Scientist: The target is a thioesterase superfamily protein from Gammaproteobacteria: MSNATVLFEYPLEIRWGDMDALGHVNNVIYFRYFEQTRAAWLASIGEEGTINSADQGPLIITADATYLKPVVYPAQLLIRMLGEAPGRSSFVVRYEIFKRDDPETIYTTGSTKIVWADQKAGKSIPVPDHIRALLPKA

The starting nanobody, numbered sequentially along its chain, is: EVQLVESGGGLVQPGGSLTLSCAASGSLSGFSTLAWYRQAPGKKRELVAGIYFFNYLYYADSVKGRFTISRDNAKNSVYLQMNSLRAEDTAVYYCAVRKKALFSKVHWGQGTLVTVSS

Co-folded model of the target and the binder:
Amino acid sequence: MSNATVLFEYPLEIRWGDMDALGHVNNVIYFRYFEQTRAAWLASIGEEGTINSADQGPLIITADATYLKPVVYPAQLLIRMLGEAPGRSSFVVRYEIFKRDDPETIYTTGSTKIVWADQKAGKSIPVPDHIRALLPKA
Amino acid sequence: EVQLVESGGGLVQPGGSLTLSCAASGSLSGFSTLAWYRQAPGKKRELVAGIYFFNYLYYADSVKGRFTISRDNAKNSVYLQMNSLRAEDTAVYYCAVRKKALFSKVHWGQGTLVTVSS
Repeated sequence: MSNATVLFEYPLEIRWGDMDALGHVNNVIYFRYFEQTRAAWLASIGEEGTINSADQGPLIITADATYLKPVVYPAQLLIRMLGEAPGRSSFVVRYEIFKRDDPETIYTTGSTKIVWADQKAGKSIPVPDHIRALLPKA
Repeated sequence: EVQLVESGGGLVQPGGSLTLSCAASGSLSGFSTLAWYRQAPGKKRELVAGIYFFNYLYYADSVKGRFTISRDNAKNSVYLQMNSLRAEDTAVYYCAVRKKALFSKVHWGQGTLVTVSS
């Protein structure tokens, strides 16, 4: 049983320019979709200052994606973002990408490991309590 | 195991209204996606309206301004209010939900037929 729960679901219409010469969304662009989803999530929970701050906030230390089926313009996506149980200063976020008209097909999966950090001090810091409260218990 | 029971379909004249209901066997709080789809004869199933996590609402362009999706957590029910019905709205309507868990599948109801005909 997965120890992860949905944090956010983000609708996204891809742009024609997201495709490359091979006729589908370029693999690198999916990381922009993950980033946008994460930013929208933070805004939705009152963390807009965190998105625009260089002092303290989430840093991505690893990121991966698995491309199961290509996405071709036009497409309306739904990106599900799920959080796993956190450690002191870190947690894993998982992503599942569906087309909204094809909800039983997973097109892309991904994950990011996030560390909450004080960038000026160069140190990890605890995940804020209000973020921790949204994640599964450890 | 999730059980979904749709009701409220039937025959209605153009310009009329119907309310579809979908009763879930468990708490709606366990779901991230609540949606209505429809399938007309010879066509692919299409998304009509959805409630996504954080109460984001989606409506297909063909139904915007005429249909309203809503939920009642106390009754564990999802609704689709359909106004100003047209012949092209004729279809079997399906309730669909997805649990908050990783890799969860979509759970479908058995469908309720809406026929818009004079």

Colleague: All structures and outcomes here are model predictions, untested by experiment.

Scientist: How does the mutant with Phe53Ser in CDR2 and Arg98Asn in CDR3 compare with the start in affinity?

Colleague: It is predicted to fall far short, so the start remains the working design. Binder Phe53 lies along target strand residues Val6 to Glu9, while binder Arg98 touches target Arg80 and Phe98 and hydrogen-bonds to the Pro103 backbone. The mutant cannot be placed reliably, and neither replacement can be blamed alone.

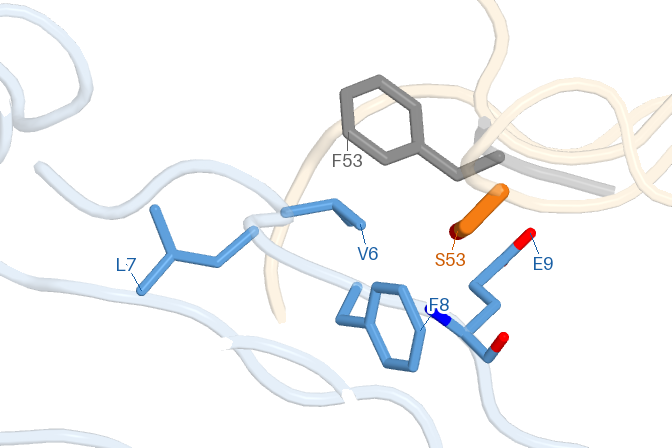
Phe53Ser overlaid on the starting pose, with the old side chain gray, the new orange, and target Val6 to Glu9 blue. Throughout, dashed lines are the polar contacts of just the one model drawn; the discussion ignores those that don't recur across predictions.

Scientist: Where does Phe54Asn, in CDR2, stand?

Colleague: Ahead in predicted binding, and it becomes the working design. The ring rests against target Phe8, Ser44 and Ile45, whereas asparagine only grazes the first two. Binder Ala101 gains a backbone hydrogen bond to target Arg80, so shedding bulk may let the loops settle better.

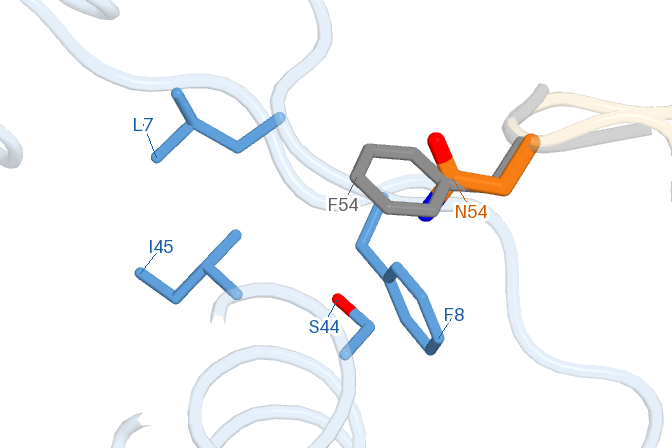
Phe54Asn beside target Phe8, Ser44 and Ile45.

Scientist: What does Phe53Ile, with Ser104Val in CDR3, do to affinity?

Colleague: Reduces it in the model, so neither is kept. Isoleucine holds target Phe8 and Glu9 but loses Val6 and Leu7, while binder position 104 skims target Arg80 either way. A salt bridge from binder Arg45 to target Glu104 also goes. Covering less of the strand may matter, though the replacements are not separated.

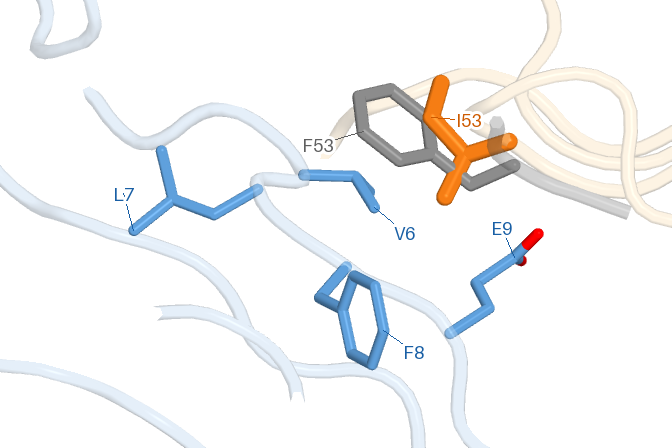
Phe53Ile beside target Val6 to Glu9.

Scientist: What happens when CDR3 carries Leu102Ala?

Colleague: Predicted binding stays about level, and leucine remains. It nestles against target Leu82, Arg94 and Glu96, where alanine makes little contact. That packing may be dispensable, or offset by binder Asn54 engaging target Phe8 and Ser44.

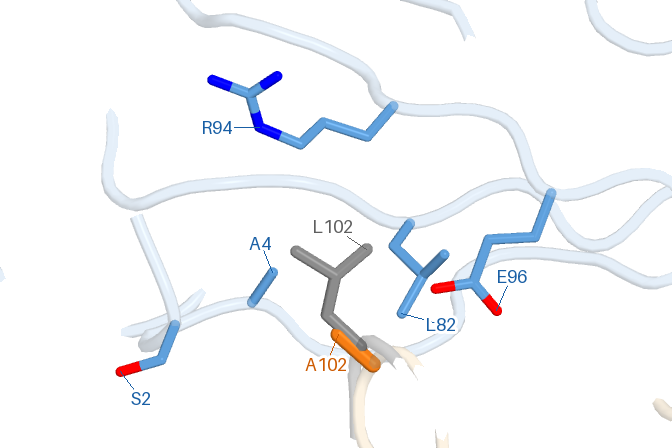
Leu102Ala near target Leu82, Arg94 and Glu96.

Scientist: What's the outcome of Leu102Thr?

Colleague: A predicted reduction, so it is dropped. Threonine trades leucine's packing for a hydrogen bond to target Glu96, and binder Arg45 loses its salt bridge. Since alanine is tolerated, polarity or branching near the backbone seems a likelier cause than small size.

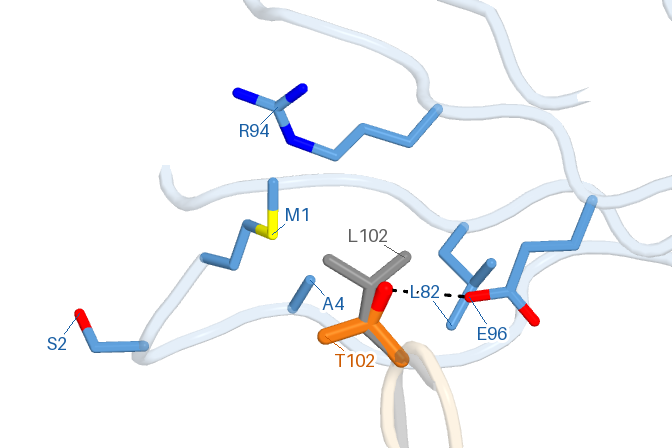
Leu102Thr near target Leu82, Arg94 and Glu96.

Scientist: How does Tyr58Asp, in CDR2, compare with the working design?

Colleague: It is predicted to outperform it by a wide margin and is carried forward. Tyrosine merely leans on target Arg100, while aspartate forms a salt bridge with that positive loop residue. Binder Tyr59 adds a backbone hydrogen bond to the same arginine. The charge pairing plausibly outweighs losing binder Arg45's bridge.

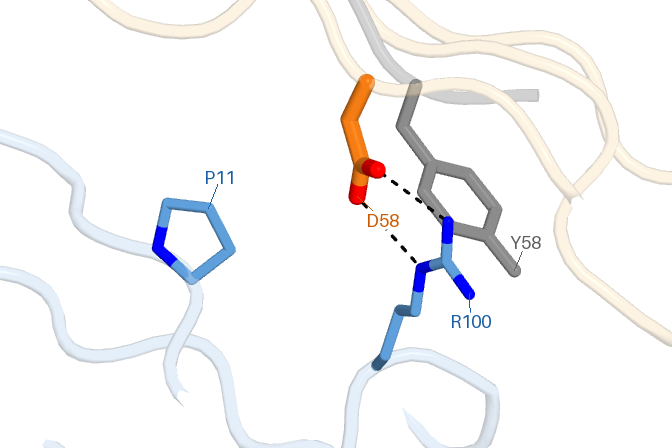
Tyr58Asp with target Pro11 and Arg100.

Scientist: Where does the mutant with Ser32Thr in CDR1 and Tyr52Phe in CDR2 stand?

Colleague: Behind, by prediction, so both are set aside. Threonine keeps serine's hydrogen bond to target Glu9 but loses the one to Arg80 and the contact with Val6. Phenylalanine retains target Glu9 and Leu78 but leaves Pro11. Either replacement could be responsible.

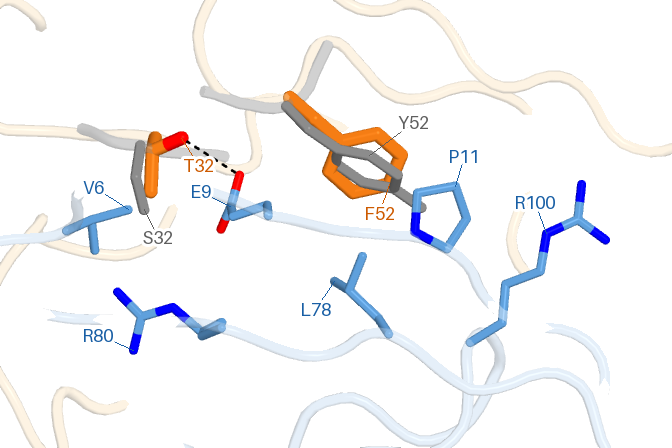
Ser32Thr and Tyr52Phe among target Val6, Glu9, Pro11, Leu78 and Arg80.

Scientist: What does Ala101Tyr, in CDR3, do to affinity?

Colleague: Leaves it essentially alone in the model, and alanine stays. Both residues hydrogen-bond to target Arg80 through their backbone, which may explain why the ring adds nothing.

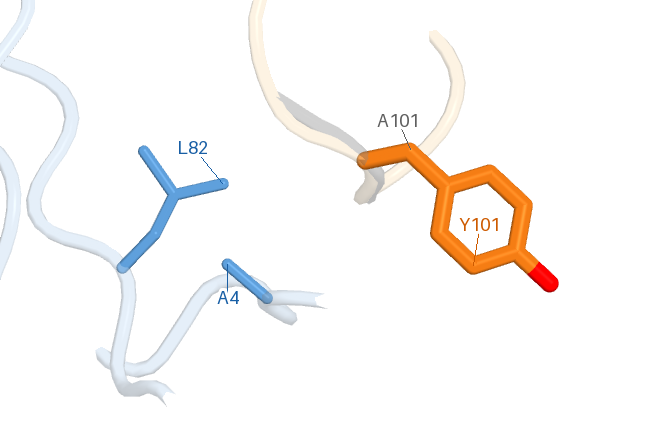
Ala101Tyr near target Ala4 and Leu82.

Scientist: What happens with Lys100Tyr next door?

Colleague: Binding is expected to deteriorate, so lysine stays. Both residues touch target Val6 and pair with it backbone to backbone, so the contacts don't explain the decline.

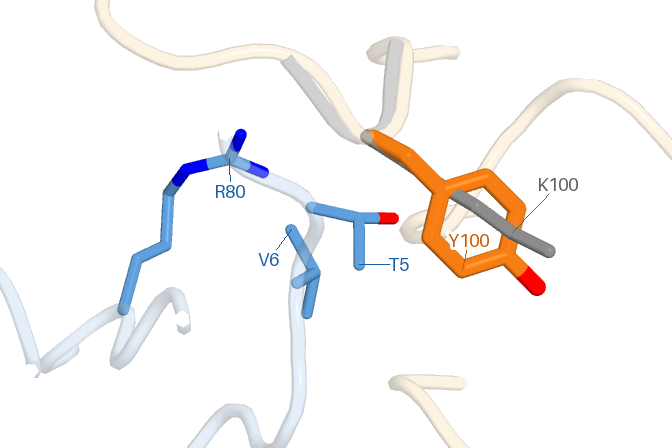
Lys100Tyr with target Thr5, Val6 and Arg80.

Scientist: What's the outcome of Ser32Asp?

Colleague: A reduction in computed binding, and serine is retained. Its hydroxyl hydrogen-bonds to both target Glu9 and Arg80. Aspartate makes a salt bridge with the arginine but brings negative charge close to the glutamate, and that repulsion may cost more than the bridge earns.

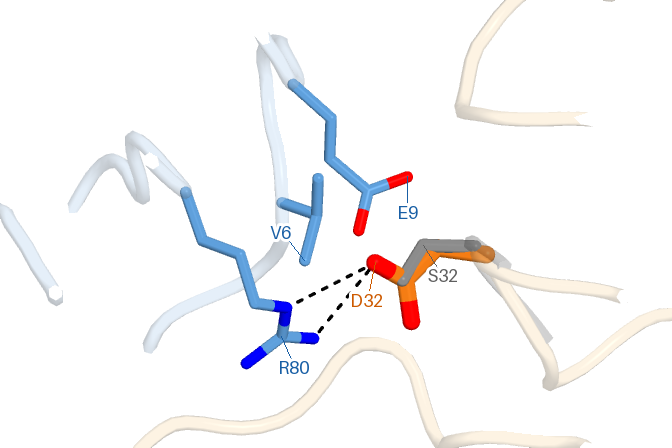
Ser32Asp with target Val6, Glu9 and Arg80.

Scientist: How does Tyr52Leu compare?

Colleague: Its predicted affinity closely matches the working design, which keeps tyrosine. Leucine covers the same target residues, Glu9, Pro11 and Leu78, suggesting that this patch needs no aromatic ring.

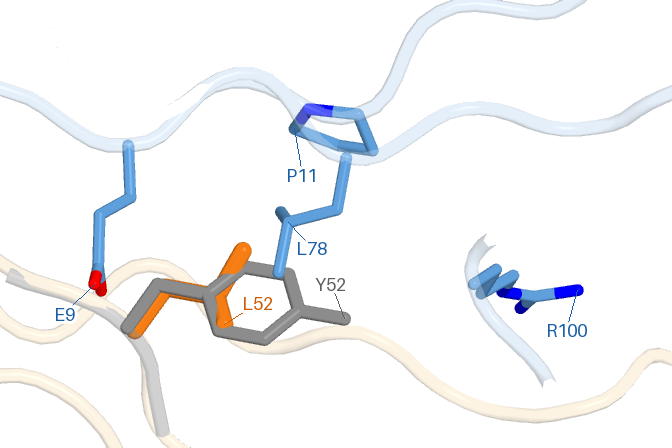
Tyr52Leu with target Glu9, Pro11 and Leu78.

Scientist: Where does Thr33Tyr in CDR1, together with Ser104Asn, stand?

Colleague: Behind in the predictions, so neither goes forward. Tyrosine exchanges threonine's hydrogen bond to target Glu9 for contact with Leu78, and asparagine finds no stable partner where serine brushes target Arg80. The missing hydrogen bond is a plausible cause, but it isn't isolated.

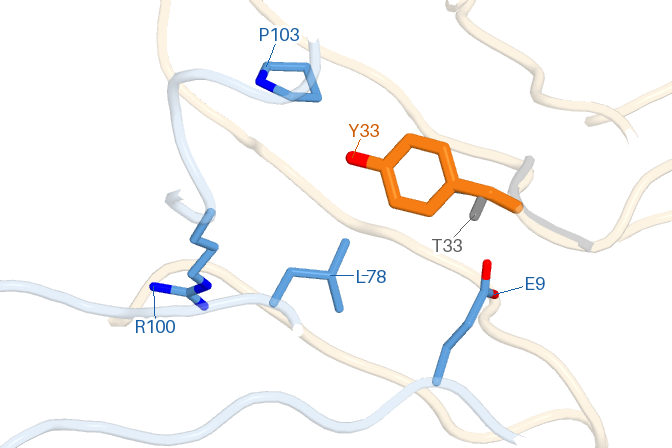
Thr33Tyr near target Glu9 and Leu78.

Scientist: What does Phe53Tyr do to affinity?

Colleague: Leaves it about unchanged, as modelled, and phenylalanine stays. Tyrosine preserves the packing along target Val6 to Glu9 and the backbone hydrogen bond to Glu9, so its hydroxyl appears to contribute little.

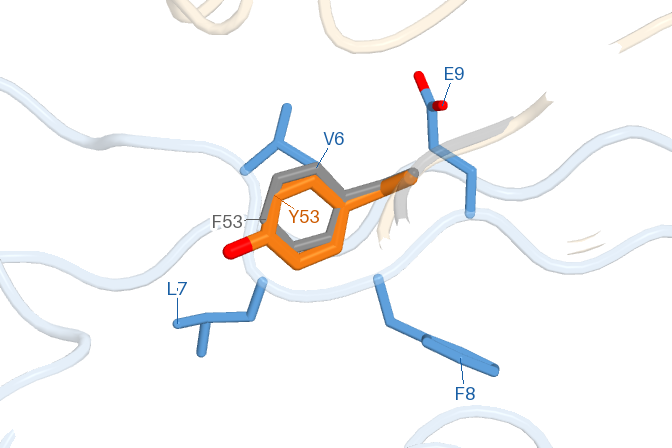
Phe53Tyr beside target Val6 to Glu9.

Scientist: And what happens with Phe53Lys?

Colleague: Binding is predicted to stay level, so the working design stands. Lysine no longer packs against target Leu7 or Glu9, but keeps Val6, Phe8 and the backbone hydrogen bond. Its long hydrocarbon stem probably substitutes for part of the ring.

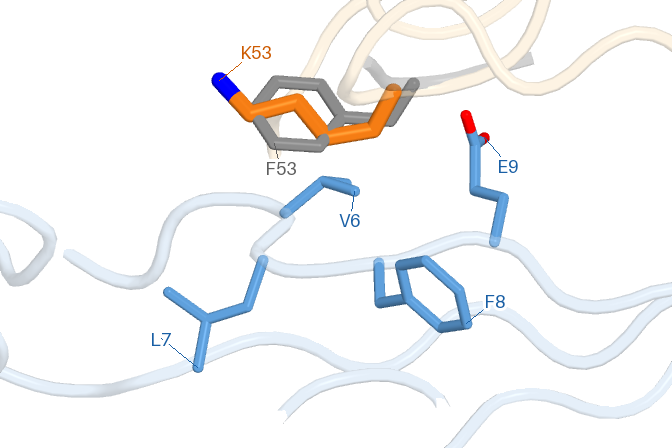
Phe53Lys beside target Val6 to Glu9.

Scientist: What's the outcome of Leu102Met?

Colleague: No meaningful predicted shift, and it isn't adopted. Methionine keeps target Leu82 and Arg94 while exchanging Glu96 for Ala4. With alanine also tolerated and threonine disfavored, this site seems to accept nonpolar side chains of various sizes.

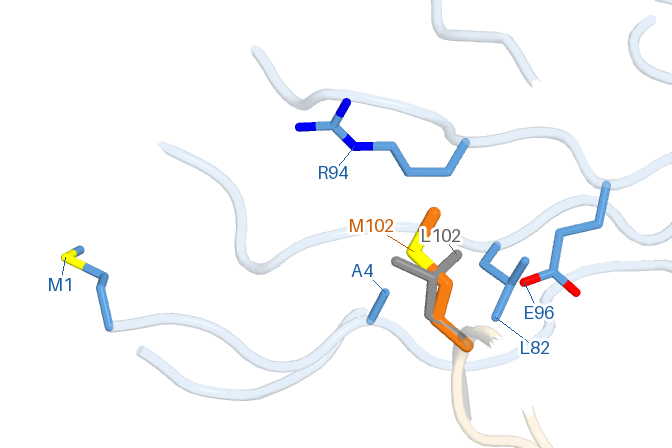
Leu102Met among target Ala4, Leu82, Arg94 and Glu96.

Scientist: How does the CDR2 pair Phe53Leu and Tyr56Ile compare?

Colleague: It is a close match in computed affinity, so nothing changes. Leucine retains target Val6, Leu7 and the backbone bond to Glu9 but gives up packing against Phe8 and Glu9. Isoleucine reaches target Phe8 as well as tyrosine's partner, Pro11, so the replacements may compensate for each other.

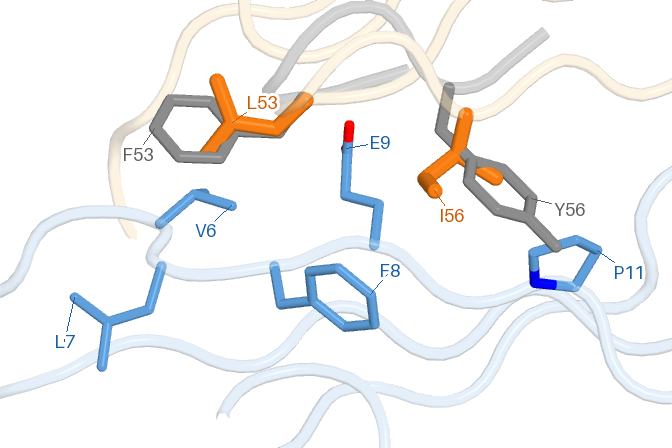
Phe53Leu and Tyr56Ile with target Val6 to Glu9 and Pro11.

Scientist: Where does Tyr56Ile stand when paired with Lys99Gly in CDR3?

Colleague: Ahead in predicted binding, and both enter the working design. Binder position 56 shifts from target Pro11 to Phe8, a suitable hydrophobic partner for isoleucine. Glycine keeps the backbone hydrogen bond to target Arg80 while removing a positive charge, perhaps easing repulsion. Binder Asp58 also gains packing against target Arg100, though binder Tyr59 loses its bond there. Neither replacement can take sole credit.

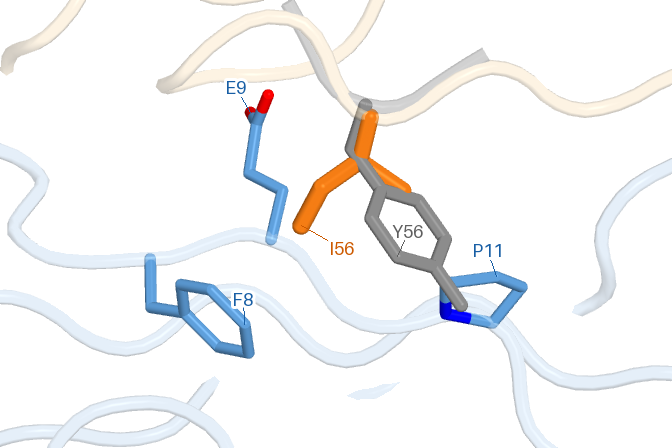
Tyr56Ile with target Phe8, Glu9 and Pro11.

Scientist: Which design ranks best overall?

Colleague: The one carrying Phe54Asn, Tyr56Ile, Tyr58Asp and Lys99Gly. It has a confidently modelled interface and is predicted to bind far better than the start: EVQLVESGGGLVQPGGSLTLSCAASGSLSGFSTLAWYRQAPGKKRELVAGIYFNNILDYADSVKGRFTISRDNAKNSVYLQMNSLRAEDTAVYYCAVRGKALFSKVHWGQGTLVTVSS

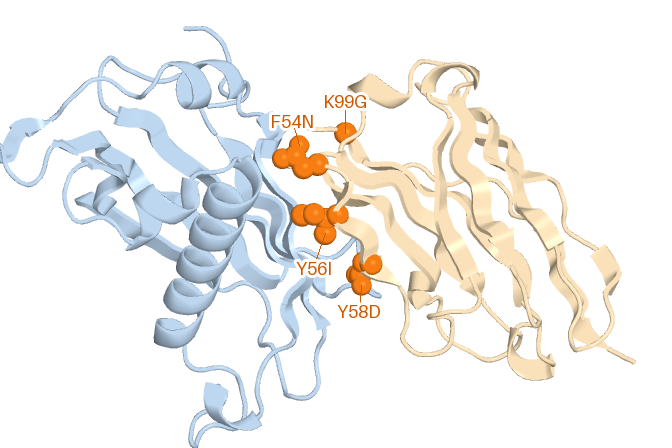
The final complex, target pale blue and binder pale orange, with side chains that differ from the start as orange spheres.

Scientist: So what does this target want from a binder?

Colleague: The predictions most strongly favor aspartate at binder position 58, facing target Arg100. They also favor small neutral hydroxyls in CDR1, with Ser32 bridging target Glu9 and Arg80, and Thr33 bonding to the same glutamate.

In CDR2, position 52 accepts tyrosine or leucine, and asparagine beats phenylalanine at 54. Position 53 is permissive, though every tolerated residue there reaches target Val6. Isoleucine at 56 is favored alongside glycine at 99.

CDR3 supplies backbone hydrogen bonds to target Val6, Arg80 and Glu96, and does best with a nonpolar residue at 102. Binder Arg98 and framework residues Tyr37, Leu47 and Trp108 hold the target loop from Arg100 to Glu104, though no mutant isolates their contributions.

The predictions argue against aspartate at binder position 32, tyrosine at 100 and threonine at 102. A new salt bridge or hydrogen bond is not enough by itself, and the side chain apparently has to suit the neighboring target residues too.